Engineer: The target is primosomal replication protein N from Pseudomonadota, possibly just one domain of it: MNHLVLQAQLSELGLVRYTPAGLMALDCCLKHESQVQEAGKPRKVAMELKAVVIGEMGKRLQSLGLGGEALFTGFLTTQRNGRGVIFHITGLEKCSSNSATA

The starting design is a 72-residue minibinder: NHLGKPSAAALAAFLAMAKRMAKMLTIQVGSLINQLAASSSKKRRKELIDKIEDYFDEYGDFFMEKLEKLFQ

Predicted starting complex, target first:
Amino acid sequence: MNHLVLQAQLSELGLVRYTPAGLMALDCCLKHESQVQEAGKPRKVAMELKAVVIGEMGKRLQSLGLGGEALFTGFLTTQRNGRGVIFHITGLEKCSSNSATA
Amino acid sequence: NHLGKPSAAALAAFLAMAKRMAKMLTIQVGSLINQLAASSSKKRRKELIDKIEDYFDEYGDFFMEKLEKLFQ
């Protein structure tokens, strides 16, 4: 099982690119801040996570827009050339009320 | 020791795919080169050069994988 659920803000959004298979792809960055309980004590969490959307989900990411907040679902894997972990977003649910439904 | 022998149809399909890949790669890398030429930030230029490298690596790996499969 490889499944990540993360509420985050879209902090960077790349231009549309295409995979060698011809699929739309968008590189982006997610910013997450929260407070959780760990060992009975509150802990502040702050992180930035590199992500990518491949295929038709790219249009949903564009619709959310830079600064948009959502619940992102997907999976983690390694990037090329040992550049660390990347989050492949396969789903999102918009959290913001000021943008209405989309 | 085993030699794969692609059909004429499989070879033609591979060459058509290779042409489409080269066109897509050229257009996308060209766009990044234009952005690089317009950039005045050292940090931004490094990001663009890294993206260009990633394009060649990704497209190259995909191309070689398909080529290997063609001759299996």

How does it sit on the target?

Analyst: It has no reliable placement, so its contacts are unknown. All structures and binding outcomes here are computed predictions, with nothing measured experimentally. Each design makes swaps in the reference, the best binder so far, which is initially this one.

Engineer: Would Gln28→Gly with Asp61→Val be expected to raise or lower binding?

Analyst: Lower it, most likely. The binder loses a side chain in helix 1 and a negative charge in helix 2. Neither version has a dependable pose, so contacts cannot explain the drop.

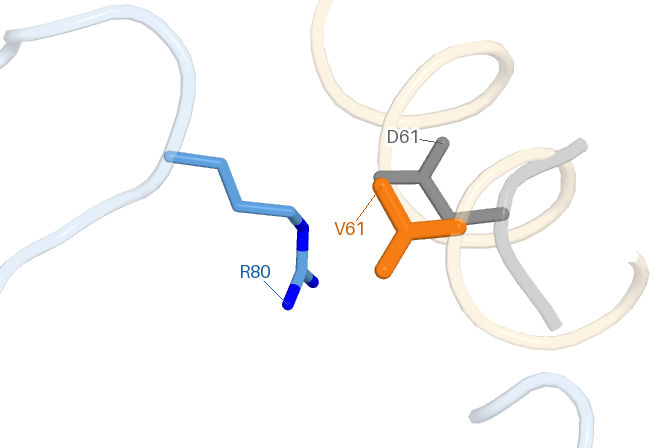
Asp61→Val near target Arg80, with the old side chain gray, the new one orange and target residues blue. These views use one predicted model apiece and draw its polar contacts as dashes; some don't hold up in repeat predictions, and the text doesn't count them.

Engineer: Characterise the outcome of Gln35→Arg with Glu58→Trp.

Analyst: Impaired binding is predicted. Helix 1 gains a positive charge and helix 2 trades an acid for a bulky ring, but the placement stays uncertain, and so does the cause.

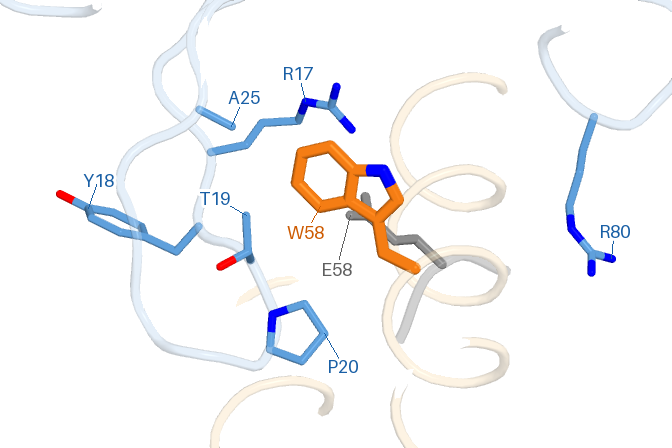
Glu58→Trp with target Arg17, Tyr18, Thr19, Pro20 and Arg80.

Engineer: Would Glu58→Ile with Asp61→Glu hurt how the binder sticks?

Analyst: Yes, it's predicted to hurt. One helix 2 acid becomes hydrophobic and another grows longer, again without a pose to interpret. The starting design remains the reference.

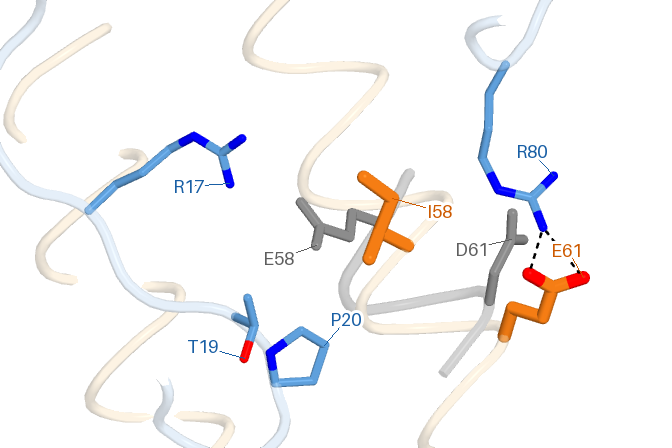
Glu58→Ile and Asp61→Glu with target Arg17, Thr19, Pro20 and Arg80.

Engineer: Is complex formation favoured or disfavoured by Gln28→Asn with Ser31→Gln?

Analyst: Strongly favoured, in the prediction, and the binder now takes a definite position. On helix 1, Asn28 lies against target Arg17 and hydrogen-bonds to the backbone of target Tyr18. Binder Gln31 rests on target Leu15 and bonds to the backbone of target Val16. Amides can both donate and accept hydrogen bonds, which plausibly suits this accessible backbone. Neither swap can take sole credit, and both enter the reference.

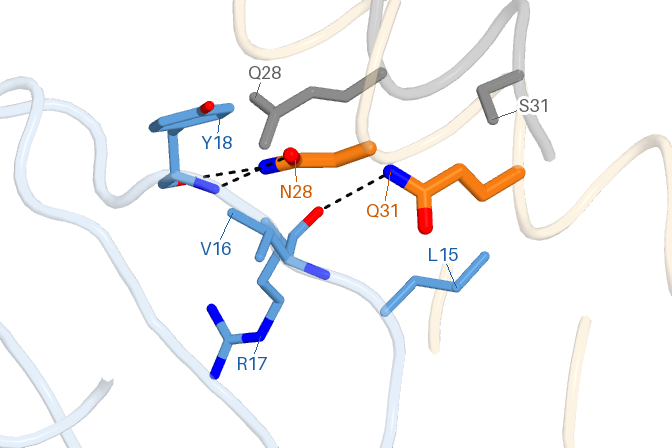
Gln28→Asn and Ser31→Gln with target Leu15, Val16, Arg17 and Tyr18.

Engineer: Against that reference, would Ile27→Val with Phe62→Leu be expected to raise or lower binding?

Analyst: Lower it sharply, most likely. Valine keeps isoleucine's contact with target Tyr18. On helix 2, Phe62 covers target Pro20 and Ala21, whereas leucine reaches only the proline. Reduced hydrophobic coverage may be responsible, though both side chains shrink at once.

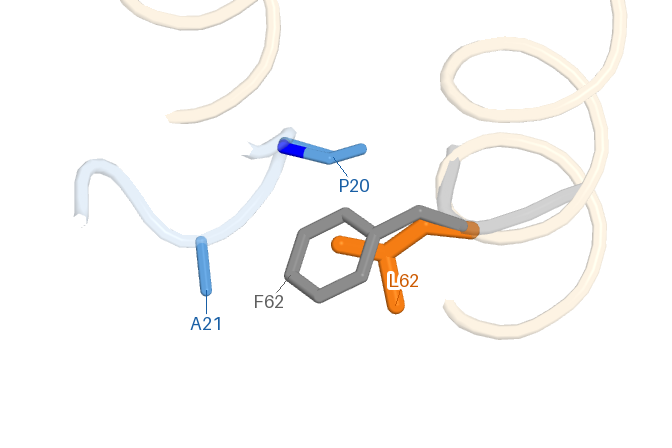
Phe62→Leu beside target Pro20 and Ala21.

Engineer: What is the outcome of Met24→Leu with Phe62→Tyr?

Analyst: Essentially unchanged binding is predicted. On helix 1, Met24 touches target Tyr18 and Gly22, and leucine keeps only the first. Binder Tyr62 still covers target Pro20 and Ala21, suggesting that either aromatic ring fits there. Neither swap is carried forward.

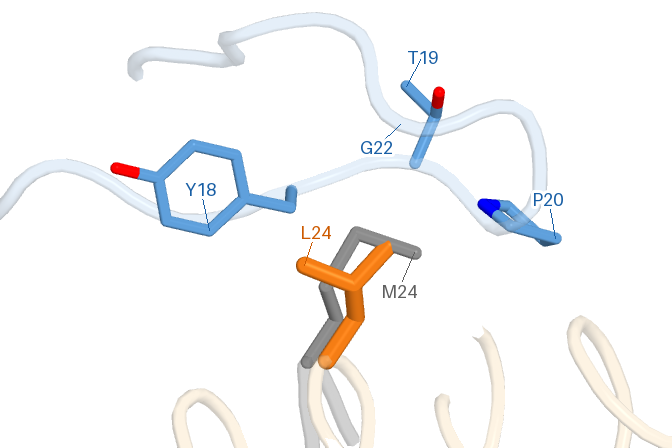
Met24→Leu with target Tyr18, Thr19, Pro20 and Gly22.

Engineer: Would Asn28→Glu be expected to hurt binding?

Analyst: Yes, it's predicted to hurt badly. The binder no longer has a reliable placement. Glutamate is longer and its charged side chain cannot donate a hydrogen bond, so it probably cannot replace asparagine at the backbone of target Tyr18, even with the target's positive Arg17 nearby.

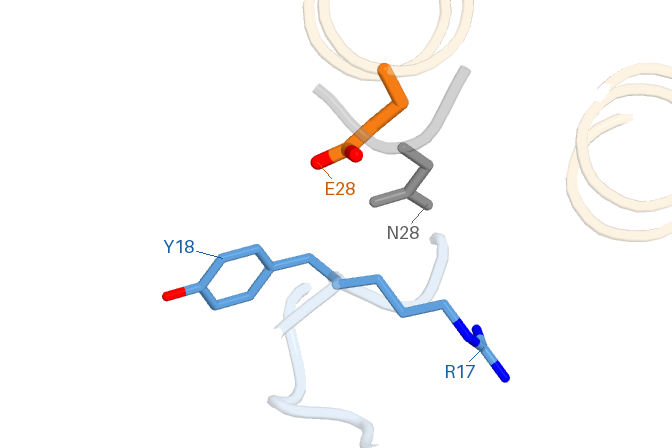
Asn28→Glu beside target Arg17 and Tyr18.

Engineer: Does Asn28→Phe favour or disfavour the complex?

Analyst: It is predicted to disfavour it heavily. The ring still leans on target Arg17 but cannot bond to the backbone of target Tyr18. Binder Ile27 also leaves that tyrosine, and binder Gln31 loses its bond to target Val16. A new salt bridge from binder Glu58 to target Arg17 does not compensate. Packing alone seems insufficient at position 28.

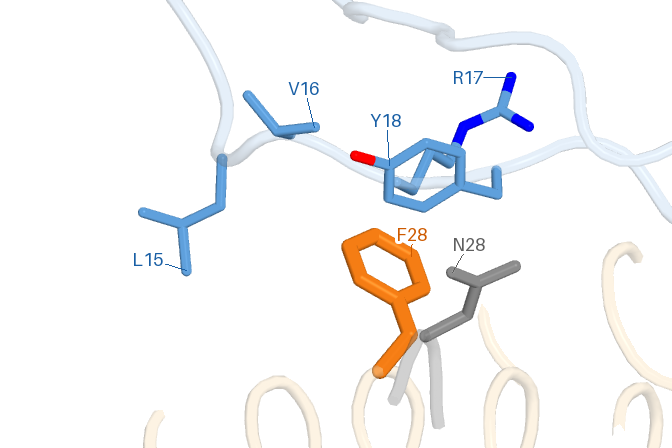
Asn28→Phe with target Leu15, Val16, Arg17 and Tyr18.

Engineer: Would Tyr59→Lys be expected to raise or lower binding?

Analyst: Lower it greatly, most likely. From helix 2, Tyr59 hydrogen-bonds to the backbone of target Tyr18 and Thr19 while resting against target Thr19 and Pro20. With lysine, the pose becomes uncertain. A flexible, positive chain presumably cannot imitate a rigid ring that both packs and positions a hydroxyl.

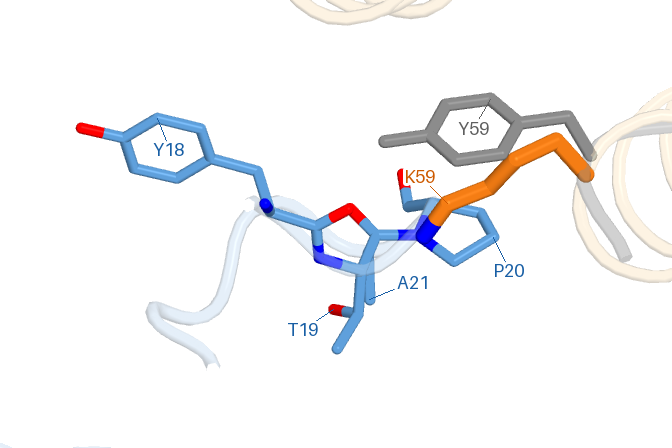
Tyr59→Lys laid onto the reference pose, with target Tyr18, Thr19, Pro20 and Ala21.

Engineer: Characterise Asp54→Gln with Glu58→Trp.

Analyst: Severely impaired binding is predicted. Binder Asp54 hydrogen-bonds to target Asn81 and forms a salt bridge with target Arg83, while glutamine only grazes the target's Arg80 and Arg83. Tryptophan keeps glutamate's packing against target Pro20 and Arg80. Binder Glu53 and Asp57 also lose their respective links to target Arg83 and Asn81. Removing two acids probably loosens the hold on this positive loop.

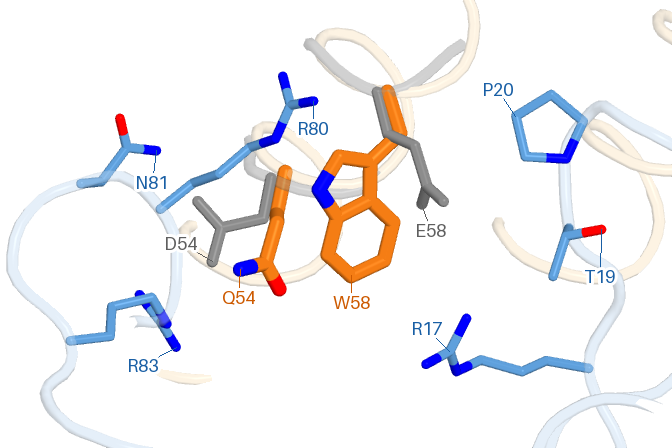
Asp54→Gln and Glu58→Trp with target Pro20, Arg80, Asn81 and Arg83.

Engineer: Would Gln31→Glu with Asp61→Leu hurt how it sticks?

Analyst: Yes, a large loss is predicted. Binder Glu31 stays on target Leu15 but lacks the bond to the backbone of target Val16. Binder Asp61 pairs with target Arg80, whereas leucine finds no lasting partner. Either swap, or both, could be responsible.

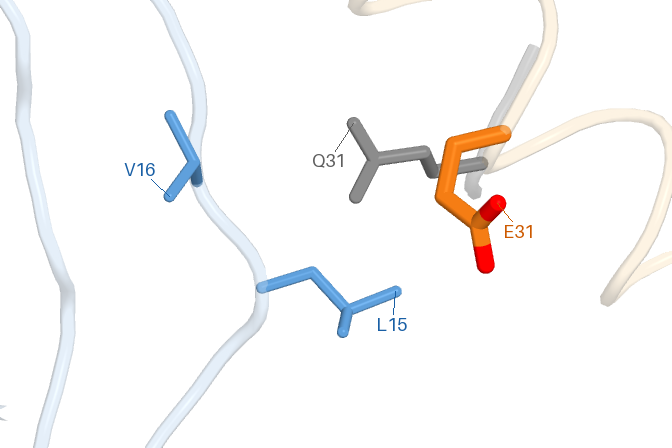
Gln31→Glu beside target Leu15 and Val16.

Engineer: Is the complex favoured or disfavoured by Met24→Asn with Ile27→Pro?

Analyst: Strongly disfavoured, by prediction. Both original side chains lie against target Tyr18, and the variant has no dependable pose. Asparagine offers less hydrophobic surface and proline may distort helix 1, but their effects cannot be separated.

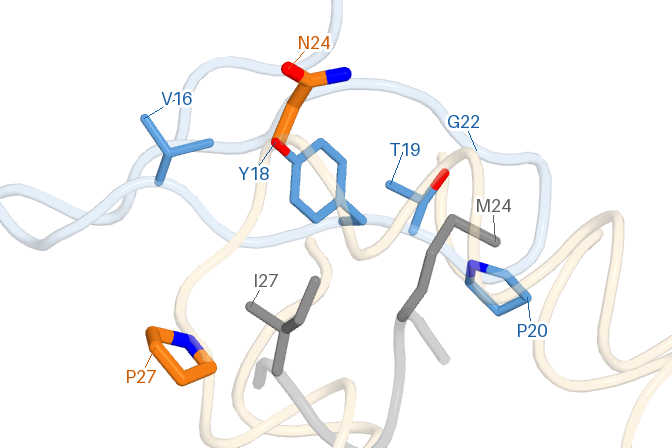
Met24→Asn and Ile27→Pro laid onto the reference pose, with target Val16, Tyr18 and Gly22.

Engineer: Is Glu58→Trp alone predicted to raise or lower binding?

Analyst: Lower it, most likely. The ring keeps contact with target Pro20 and Arg80 and adds target Thr19. However, target Arg83 loses its bridge to binder Glu53 and its packing with binder Asp54, while binder Asp57 loses its bond to target Asn81. The extra bulk or missing charge may shift helix 2.

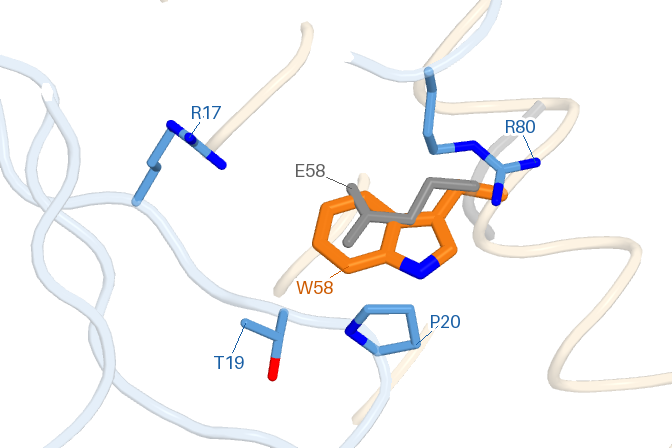
Glu58→Trp with target Arg17, Thr19, Pro20 and Arg80.

Engineer: How would you characterise Glu53→Leu?

Analyst: Binding is predicted to stay about the same. This helix 2 position gives up its salt bridge to target Arg83, and leucine makes no consistent contact. The bridge seems dispensable, perhaps because binder Asp50 and Asp54 also pair with that arginine. The reference keeps Glu53.

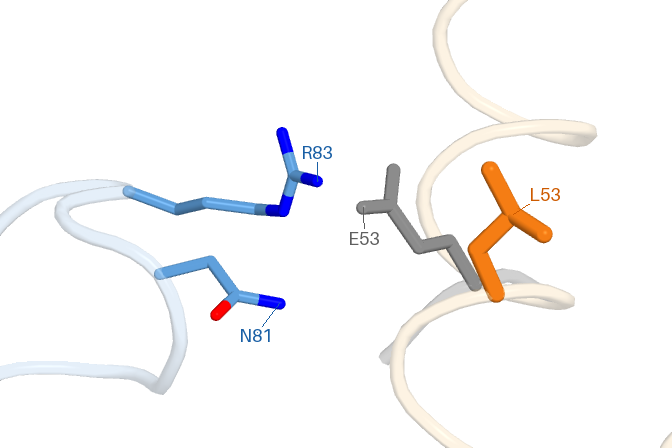
Glu53→Leu near target Asn81 and Arg83.

Engineer: Would Asp50→Gly with Asp61→Met hurt?

Analyst: Yes, it's predicted to hurt. Their salt bridges to target Arg83 and Arg80 give way to a glycine backbone bond with the former and a faint methionine contact with the latter. Binder Glu53, Asp57 and Glu58 also lose contacts with that loop. Lost charge is a plausible cause, though glycine may also destabilise helix 2.

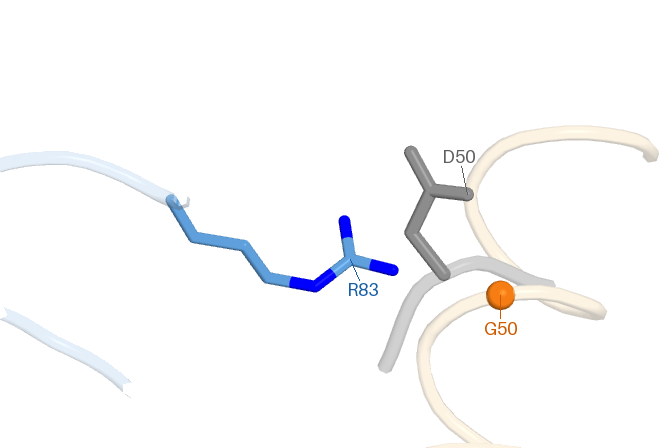
Asp50→Gly beside target Arg83.

Engineer: Is complex formation favoured or disfavoured by Met24→Phe with Gln31→Asn?

Analyst: Favoured, according to the prediction. Phenylalanine retains methionine's contacts with target Tyr18 and Gly22, and binder Met21 now reaches target Pro20. Binder Asn31 stays on target Leu15 without the bond to target Val16, so that bond appears optional. Binder Glu53 loses its salt bridge too. Better hydrophobic packing may outweigh these losses, but neither swap is isolated. Both join the reference.

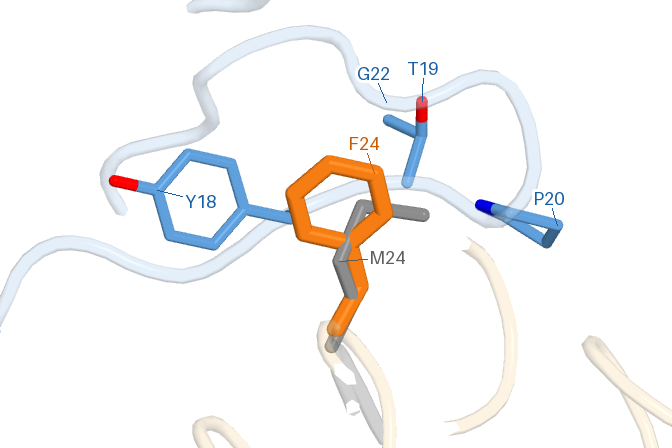
Met24→Phe with target Tyr18, Thr19, Pro20 and Gly22.

Engineer: Relative to this reference, would Asp54→Gln be expected to raise or lower binding?

Analyst: Lower it, most likely. Glutamine still rests against target Arg83, but loses both the salt bridge there and the hydrogen bond to target Asn81. A short, charged side chain seems better suited to engaging the two together.

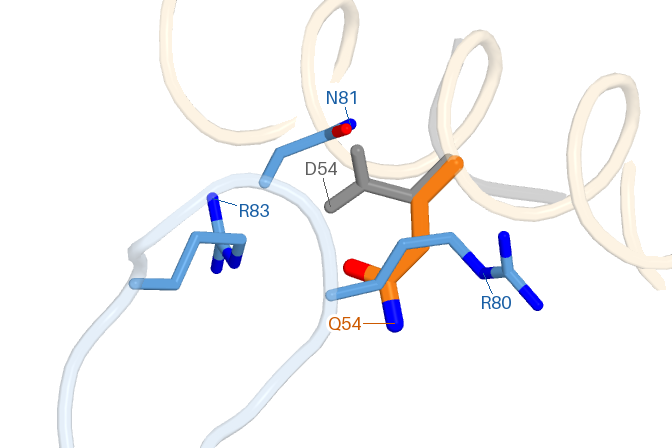
Asp54→Gln with target Arg80, Asn81 and Arg83.

Engineer: Characterise Phe62→Leu by itself.

Analyst: Greatly impaired binding is predicted. Leucine again holds target Pro20 and loses target Ala21, and this time no other swap shares the blame. The loop seems to need a broad aromatic face, consistent with tyrosine being tolerated earlier.

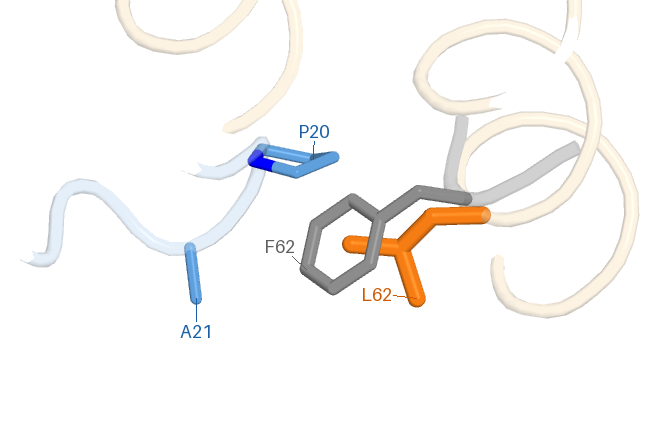
Phe62→Leu with target Pro20 and Ala21.

Engineer: Would Tyr55→Gln hurt how the binder sticks?

Analyst: No, it's actually predicted to help. On helix 2, Tyr55 lies against target Arg17 and hydrogen-bonds to it, whereas glutamine only brushes target Arg17 and Tyr18. Binder Glu58 gains a salt bridge with that arginine, perhaps because removing the ring frees it to pair. Binder Glu53 regains its bridge to target Arg83, although binder Lys46 now brings a positive charge close to the same residue. The swap is kept.

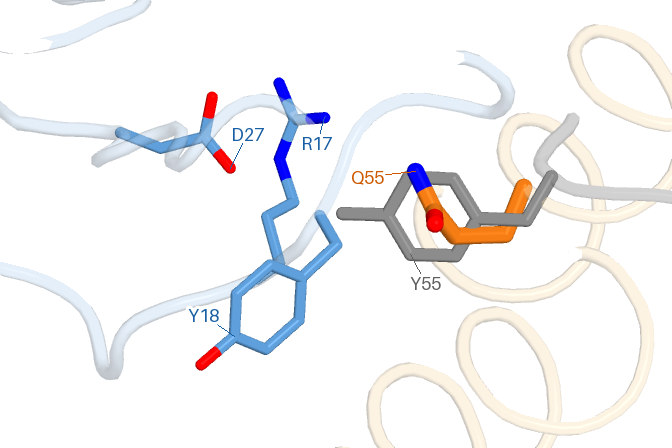
Tyr55→Gln with target Arg17, Tyr18 and Asp27.

Engineer: Which design is best overall?

Analyst: The one carrying Met24→Phe, Gln28→Asn, Ser31→Asn and Tyr55→Gln relative to the start. It has a confidently modelled interface and far better predicted binding than the starting design. Its sequence is: NHLGKPSAAALAAFLAMAKRMAKFLTINVGNLINQLAASSSKKRRKELIDKIEDQFDEYGDFFMEKLEKLFQ

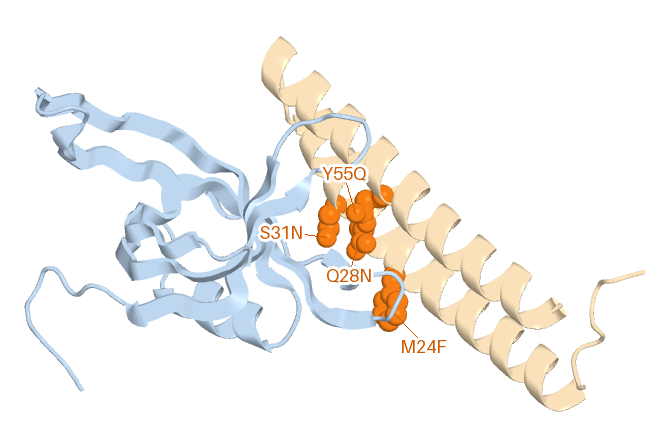
The whole final complex, with the target pale blue, the binder pale orange and side chains that differ from the start as orange spheres.

Engineer: What does this target want from a binder?

Analyst: The predictions favour two helices gripping the target from Leu15 to Gly22. Binder Asn28 supplies a short amide and Tyr59 an aromatic hydroxyl, both bonding to target backbone. Hydrophobic packing surrounds them, with binder Phe24 and Ile27 against target Tyr18, and an aromatic ring at binder position 62 across target Pro20 and Ala21.

They also favour acids facing the target's Arg80, Asn81 and Arg83. Single swaps support binder Asp54 and Glu58, the evidence for Asp50 and Asp61 comes from paired swaps, and Glu53 looks optional. At binder position 55, glutamine is preferred to tyrosine despite touching the target less. The predictions argue against glutamate or phenylalanine at binder position 28, tryptophan at 58, lysine at 59, leucine at 62, and stripping several acids from helix 2.